Minibinder variants against a putative transcriptional regulator from Halobacteroidaceae

The binder covered a mostly helical surface of a putative transcriptional regulator from Halobacteroidaceae, where a patch of leucine, isoleucine and valine side chains lay among polar and charged ones. The structures were all modelled, and every outcome was a prediction drawn from a computed interface score, with nothing measured.

Target sequence: MKEKIEDTVPLLKALADERRLQIINLLSCGKMCVCDLTDNLEISQPNMSHHLKVLKNAGLIKATKRGKWVDYELDNERIKELQKNLDFMVTKQPHQPDLEKSNC

Starting binder sequence: SSAREALKILAAAYLLQVIIAGLEPEYYREALKKAKTFLKILKENGGPEVFIKLFEINIKRLERLIKEQEANQ

In silico complex, binder last:
């Protein structure tokens, strides 16, 4: 499972969606069920379920059953591992000015 | 275009780091600096409004967390 953390392309594809980033931002405040998420984002439950599946398959969120409900939350341990790979990819923005623009 | 798609990918990676930094006090200031820097890049390059708003929300959150951290010292 360590190999999925080292392959960042699928992770970045899961993150590069406005709806999925909004979901991650909401979940940073605490776990939420599908109803709470759909109410906050005003999207259908099938569309929300699709986004949650993409995020879960990427290892960014986990699901916990609570009776007939499913709660979602960020997978903090997996995200810490992913941050190491993301930091490698994004800590250095190429500074390539053709003209004087600004220093980093 | 592929340049705009690359910008979205970088913004998403930065935003994840910023959102998660609010969970660890030792990263608040670094995350705040990164968020402000990338927000400027997004605004200057016409980045998606949703990403801009998410950076602004998290900048305000980090600023509040830093103030609370300083008040508790």
């Amino acid at each position: 499972m360590k190999e999925k953390i080292e392959d960042t392309v699928p992770l970045l594809k899961a993150l590069a969606d406005e709806r999925r980033l909004q979901i991650i931002n909401l979940l940073s405040c605490g776990k939420m069920c599908v109803c709470d998420l759909t109410d906050n984002l005003e999207i259908s439950q099938p569309n929300m379920s699709h986004h949650l599946k993409v995020l879960k398959n990427a290892g960014l969120i986990k699901a916990t059953k609570r009776g007939k409900w499913v709660d979602y939350e960020l997978d903090n341990e997996r995200i810490k591992e992913l941050q190491k790979n993301l930091d490698f990819m994004v800590t250095k923005q190429p500074h390539q000015p053709d003209l004087e623009k600004s220093n980093c | 275009s592929s340049a705009r798609e690359a910008l979205k990918i970088l913004a998403a990676a930065y935003l994840l780091q910023v959102i998660i930094a609010g969970l660890e006090p030792e990263y608040y200031r670094e995350a705040l600096k990164k968020a402000k820097t990338f927000l400027k890049i997004l605004k200057e390059n016409g980045g998606p409004e949703v990403f801009i708003k998410l950076f602004e929300i998290n900048i305000k959150r980090l600023e509040r967390l830093i103030k609370e951290q300083e008040a508790n010292q």

The binder had 73 residues in three helices. Helix 1 lay across the nonpolar patch, which included target L12, L15, I24, L86 and V90. Helix 2 passed target D87, and helix 3 ran along the target from E18 to S28. Each design below was made from the best one so far, the incumbent, and compared with it. The starting binder was the first incumbent.

1. I19L, in helix 1, was far inferior by the score. The isoleucine had rested against target I24 and N25, whereas the leucine design could not be placed on the target with confidence. The two side chains are equal in size and similarly nonpolar, so the site may have depended on shape, with isoleucine branching closer to the backbone.

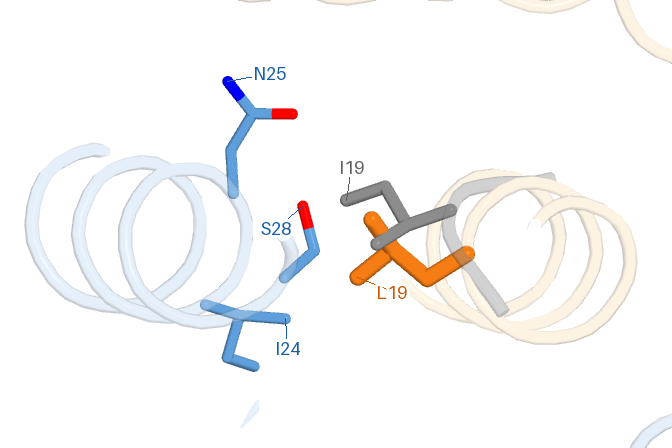
The I19L variant laid onto the earlier design's pose, with the old side chain in gray, the new one in orange and target I24, N25 and S28 in blue. In every panel, a dashed line is a polar contact in that particular model; the text counts only contacts that most of the models share.

2. With F51K, in helix 3, predicted affinity decreased sharply. The phenylalanine had lain against target E18 and L21, and the lysine design had no reliable pose. Lysine could in principle pair with the glutamate, but a flexible, charged chain was probably a poor substitute for a ring covering the leucine.

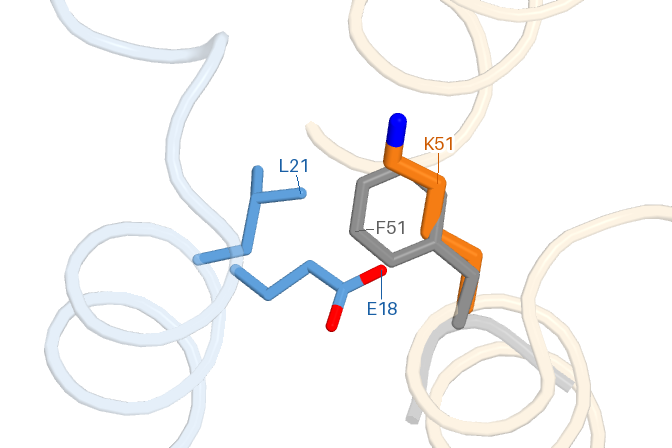
The F51K swap beside target E18 and L21.

3. A21D, in helix 1, made the design less likely to bind, by the model. The alanine had made no consistent contact with the target, and the placement of the aspartate design was uncertain, so contacts did not explain the result. Aspartate is a poorer helix former than alanine, which may have contributed.

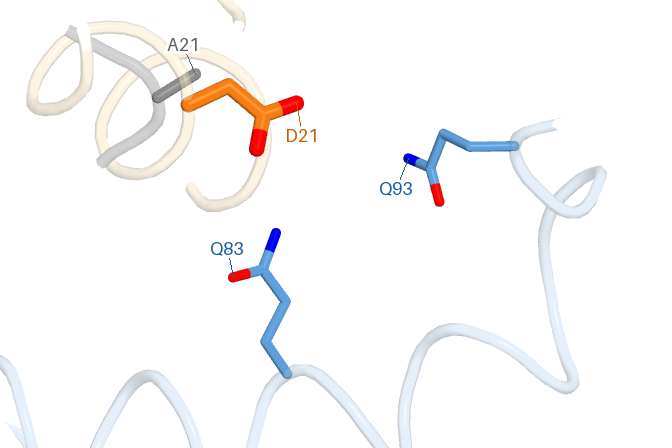
The A21D swap, shown with target Q83 and Q93.

4. The design with L54K, in helix 3, was much less likely to bind, by the model. The leucine had nestled among target L21, Q22 and N25, and no dependable complex emerged with lysine. Although that site was partly polar, it offered no acidic partner among those residues, and burying a charge against target L21 would likely have been costly.

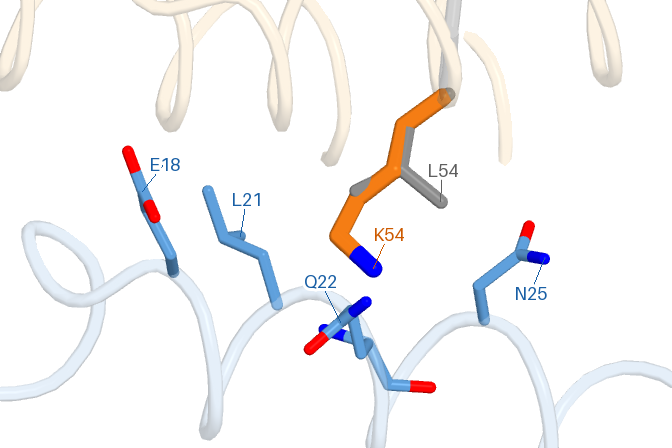
The L54K variant laid onto the earlier design's pose, with target E18, L21, Q22 and N25.

5. K34G, in helix 2, decreased predicted affinity. The lysine had formed a salt bridge with target D87, which glycine cannot do, and the new design's position on the target was unclear. Removing the positive charge may also have left binder E30 facing the like charge of D87 without compensation, and glycine could have loosened the helix.

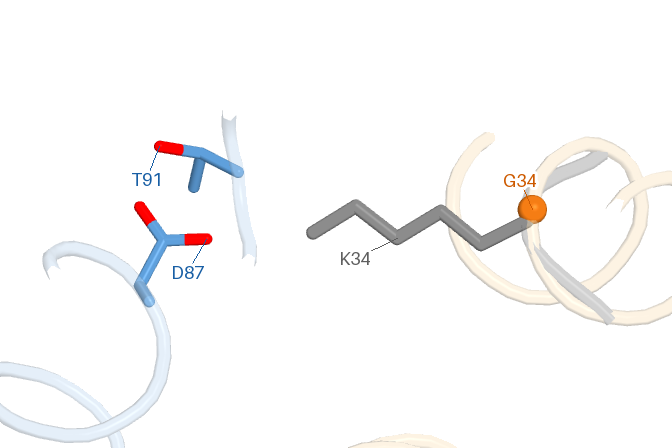
The K34G variant overlaid on the earlier design's pose, with target D87 and T91.

6. For I19D, in helix 1, the decrease in predicted affinity was large. The model found no convincing arrangement to replace the one in which isoleucine met target I24 and N25. A partly buried carboxylate would be unfavorable, but leucine had also fared very poorly, so loss of the isoleucine's particular fit was the inference that covered both swaps.

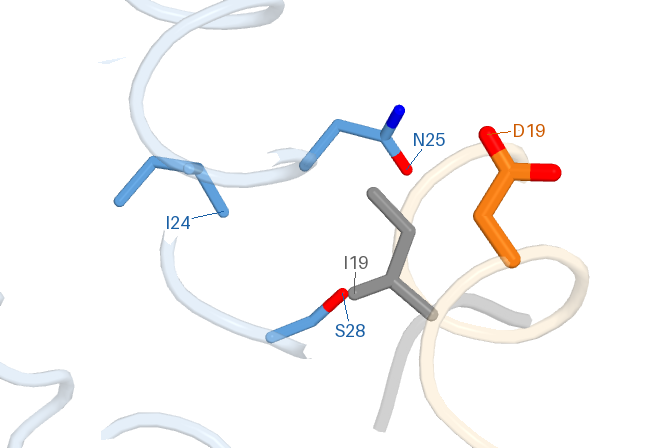
The I19D swap next to target I24, N25 and S28.

7. R61Y, in helix 3, gave a design far inferior to the incumbent by the score. The arginine had hydrogen-bonded to target S28, and the tyrosine design lacked a trustworthy pose. Tyrosine can also donate a hydrogen bond, but its rigid ring may have been unable to follow the path of the long, flexible arginine.

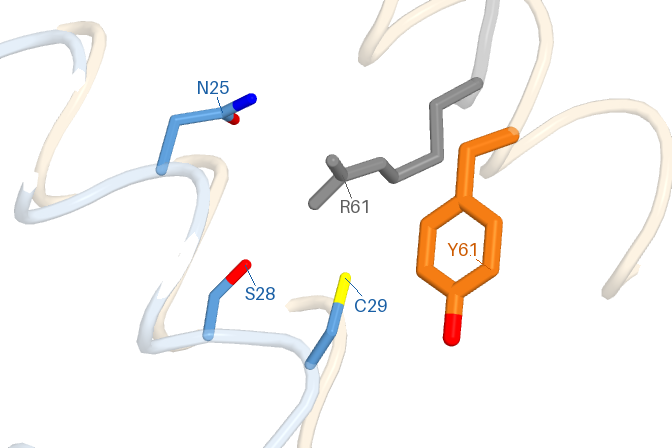
The R61Y swap with target N25, S28 and C29.

8. V50Y, near the start of helix 3, decreased predicted affinity greatly. The valine had sat against target E18 and Q22. With tyrosine the complex was too uncertain for contacts to be read. A plausible cause was crowding, with a large ring introduced where a compact side chain had already reached the target.

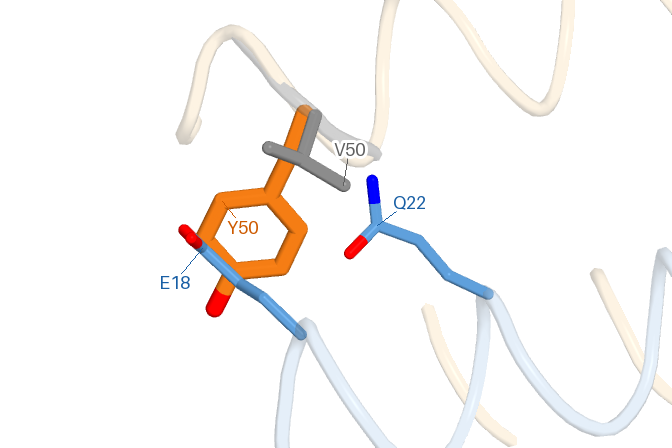
The V50Y variant laid onto the earlier design's pose, beside target E18 and Q22.

9. The Q17D design, altered in helix 1, was inferior by the score. The glutamine had only grazed target Q83, L86, D87 and V90, and the aspartate design was not placed reliably. The swap shortened the side chain and added a negative charge near target D87, and either change could have been responsible.

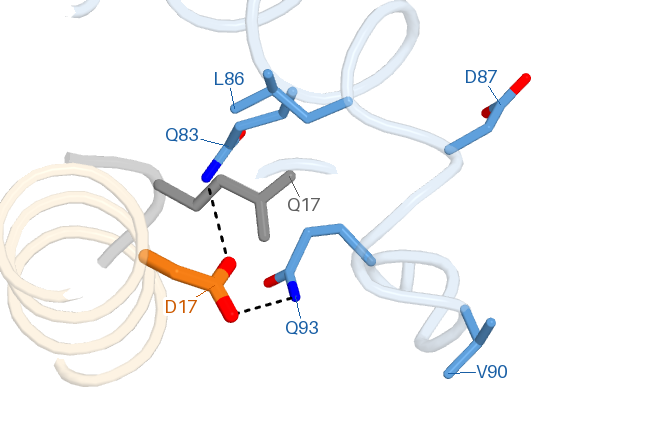
The Q17D swap among target Q83, L86, D87, V90 and Q93.

10. F51L, in helix 3, left the design less likely to bind, by the model. The ring that had covered target E18 and L21 was gone, and the pose became doubtful. The penalty was smaller than with lysine, suggesting that nonpolar character supplied part of what this position needed and the broad aromatic face supplied more.

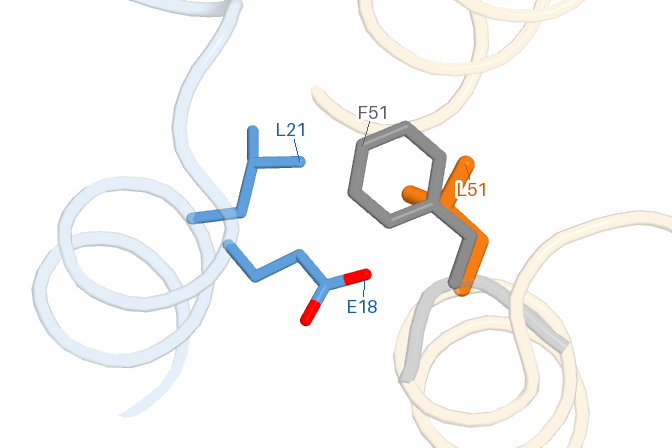
The F51L swap beside target E18 and L21.

11. With Q17V, in helix 1, predicted affinity decreased. The glutamine's light touch on the target around L86 and D87 gave way to an unresolved placement. Since valine is neutral, charge repulsion could not account for both swaps here. Both replacements lacked glutamine's reach and its hydrogen-bond donor, a more likely shared cause. The starting binder was still the incumbent.

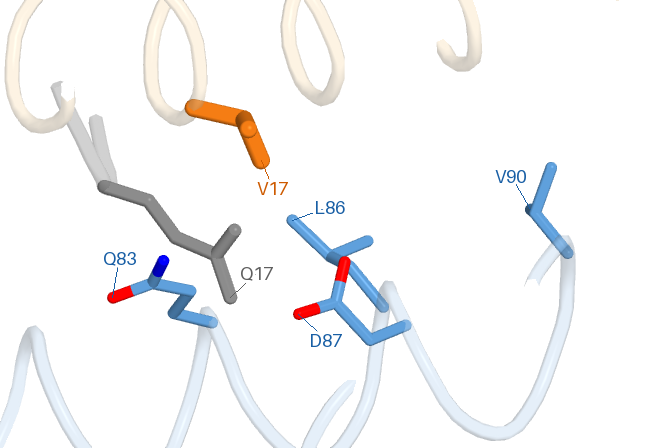
The Q17V swap with target Q83, L86, D87 and V90.

12. I20F, in helix 1, was superior by the score. The isoleucine had contacted target I79 and Q83, and the phenylalanine kept both while also reaching I24. The binder shifted on the target: its A12 moved from target L15 to A16, its A13 met target L12, and its L16 met target L21. The larger ring probably filled nonpolar space more fully, though the shift may have mattered too. This design became the incumbent.

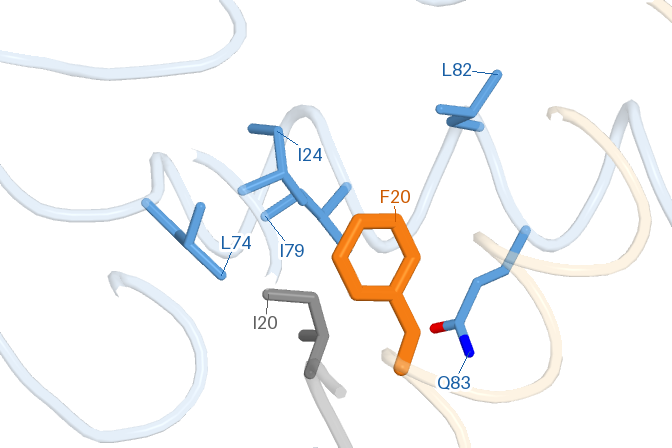
The I20F swap among target I24, L74, I79, L82 and Q83.

13. Adding K8Q, in helix 1, to the I20F design decreased predicted affinity. The lysine had just brushed target A16, and the glutamine made no lasting contact. So small a difference explained little, although the loss of positive charge might have played a part. The lysine was kept.

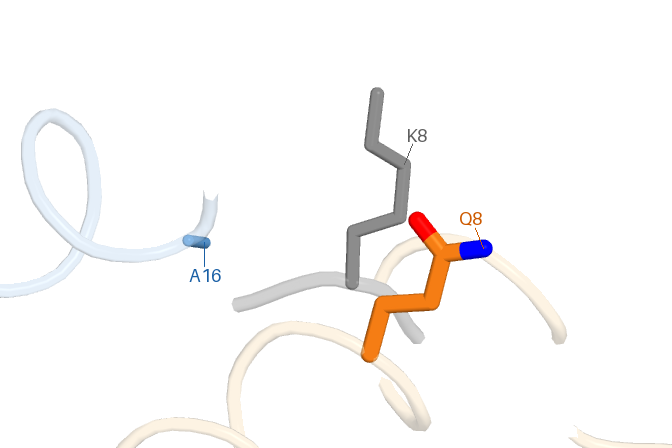
The K8Q swap near target A16.

14. L15F, in helix 1, made the design more likely to bind, by the model. The leucine had leaned on target L21 alone, whereas the ring spread across L21, I24 and N25. Binder A12 regained target L15 and binder L23 reached target N76. In exchange, binder L16, I19 and F20 lost touch with target L21, N25 and I24, respectively. The new ring thus appeared to take over surface from its neighbors, perhaps covering it more snugly. I20F+L15F was carried forward.

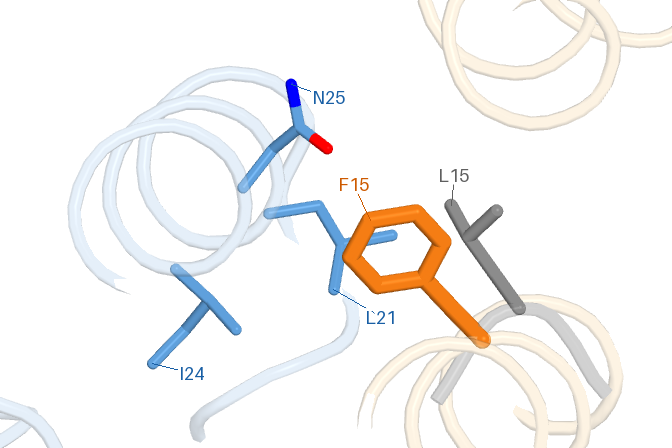
The L15F swap against target L21, I24 and N25.

15. With A31G, in helix 2, predicted affinity increased greatly. Neither alanine nor glycine was in steady contact with the target, so local contacts gave no explanation. Elsewhere, binder L16 reached target L60, and binder Q17 formed a hydrogen bond with target D87. Removing a methyl group may have let the binder's helices settle differently and so adjusted helix 1 on the target. I20F+L15F+A31G became the incumbent.

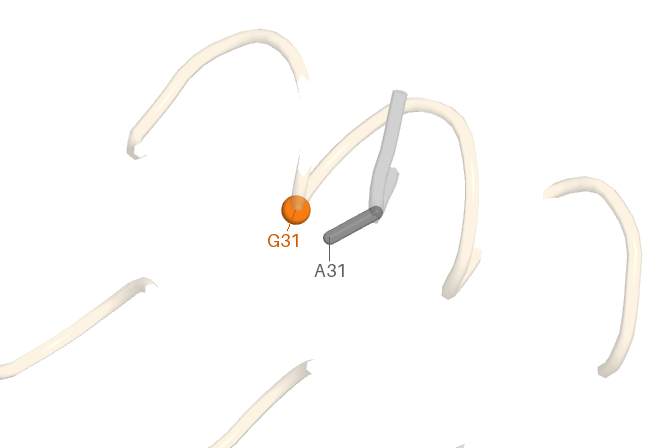
The A31G swap, with no target residue near enough to be drawn.

16. L16V, in helix 1, was inferior to that incumbent by the score. The leucine had extended to target L15, L60 and L86, while the valine met L82, Q83 and L86. Binder K8 and I9 picked up target A16, and binder A13 picked up target L86. However, binder Y14 parted from target V90, and binder Q17 lost both target L86 and its hydrogen bond to D87. Valine was probably too short to fill the leucine-lined site, and the swap was dropped.

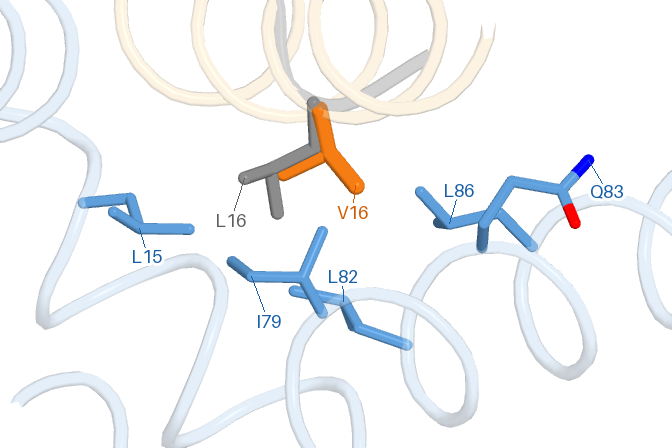
The L16V swap, with the old binder laid onto the new pose and target L15, I79, L82, Q83 and L86 drawn.

17. The F20V design, changed in helix 1, was less likely to bind, by the model. In the incumbent the ring lay on target K80 and Q83, and valine touched these as well as I79. Binder E24 regained a salt bridge with target K80, and binder L16 traded target L60 for L82, while binder Y14 and Q17 came away from target V90 and L86, respectively. Phenylalanine had now outranked both isoleucine and valine, which suggested that a broad side chain suited this site. It stayed in place.

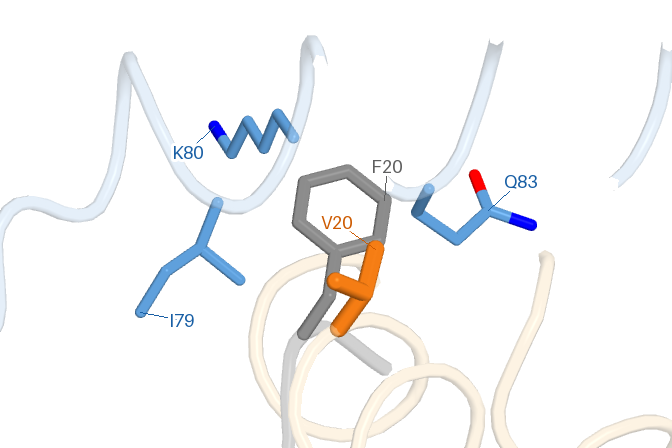
The F20V swap beside target I79, K80 and Q83.

18. I9Q, in helix 1, brought a large decrease in predicted affinity. The isoleucine had pressed against target L12 and K13, whereas glutamine only skimmed these and A16. Binder A12 and A13 lost target A16 and L12, respectively, and the hydrogen bond from binder Q17 to target D87 disappeared. A salt bridge from binder E24 to target K80 did not compensate. A nonpolar side chain on target L12 seemed to anchor this end of the helix, and the incumbent stood.

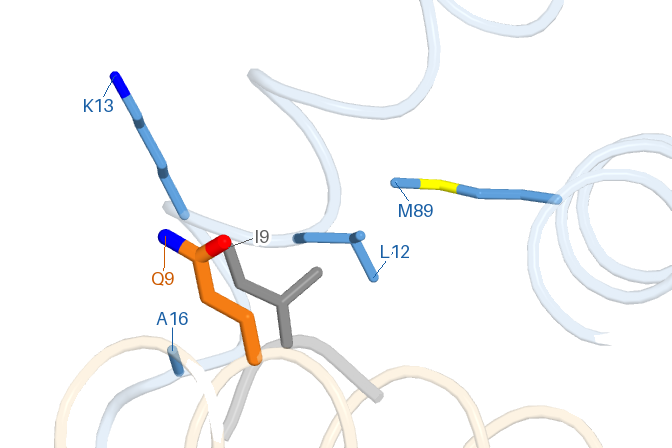
The I9Q swap with target L12, K13, A16 and M89.

The best design overall was I20F+L15F+A31G. It was far superior to the starting binder by the score, and its interface was predicted with confidence.

Final binder sequence: SSAREALKILAAAYFLQVIFAGLEPEYYREGLKKAKTFLKILKENGGPEVFIKLFEINIKRLERLIKEQEANQ

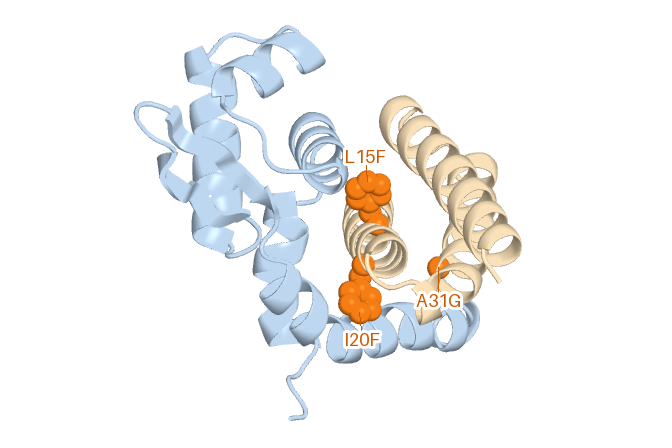
The whole final complex, with the target in pale blue, the binder in pale orange and the side chains that differ from the start as orange spheres.

Against this target, the predictions favored a closely fitted nonpolar face on binder helix 1. They preferred isoleucine at position 9 for target L12, leucine at 16 for the site formed by target L15, L60 and L86, and isoleucine at 19, where even leucine was heavily penalized. Phenylalanine was preferred at 15, over target L21, I24 and N25, and at 20, beside target K80 and Q83. On helix 3 they favored a compact valine at 50, an aromatic ring at 51 and leucine at 54, together covering target E18, L21, Q22 and N25.

Around that core, the predictions favored long polar side chains: binder Q17 and K34 for target D87, and binder R61 for target S28. They also preferred binder K8, A21 and especially G31, although these had little or no direct contact with the target. The changes to avoid, by the model, were charged or polar residues at binder positions 9, 19, 51 and 54, smaller side chains at 16, 17, 20, 34 and 51, and tyrosine at 50 or 61.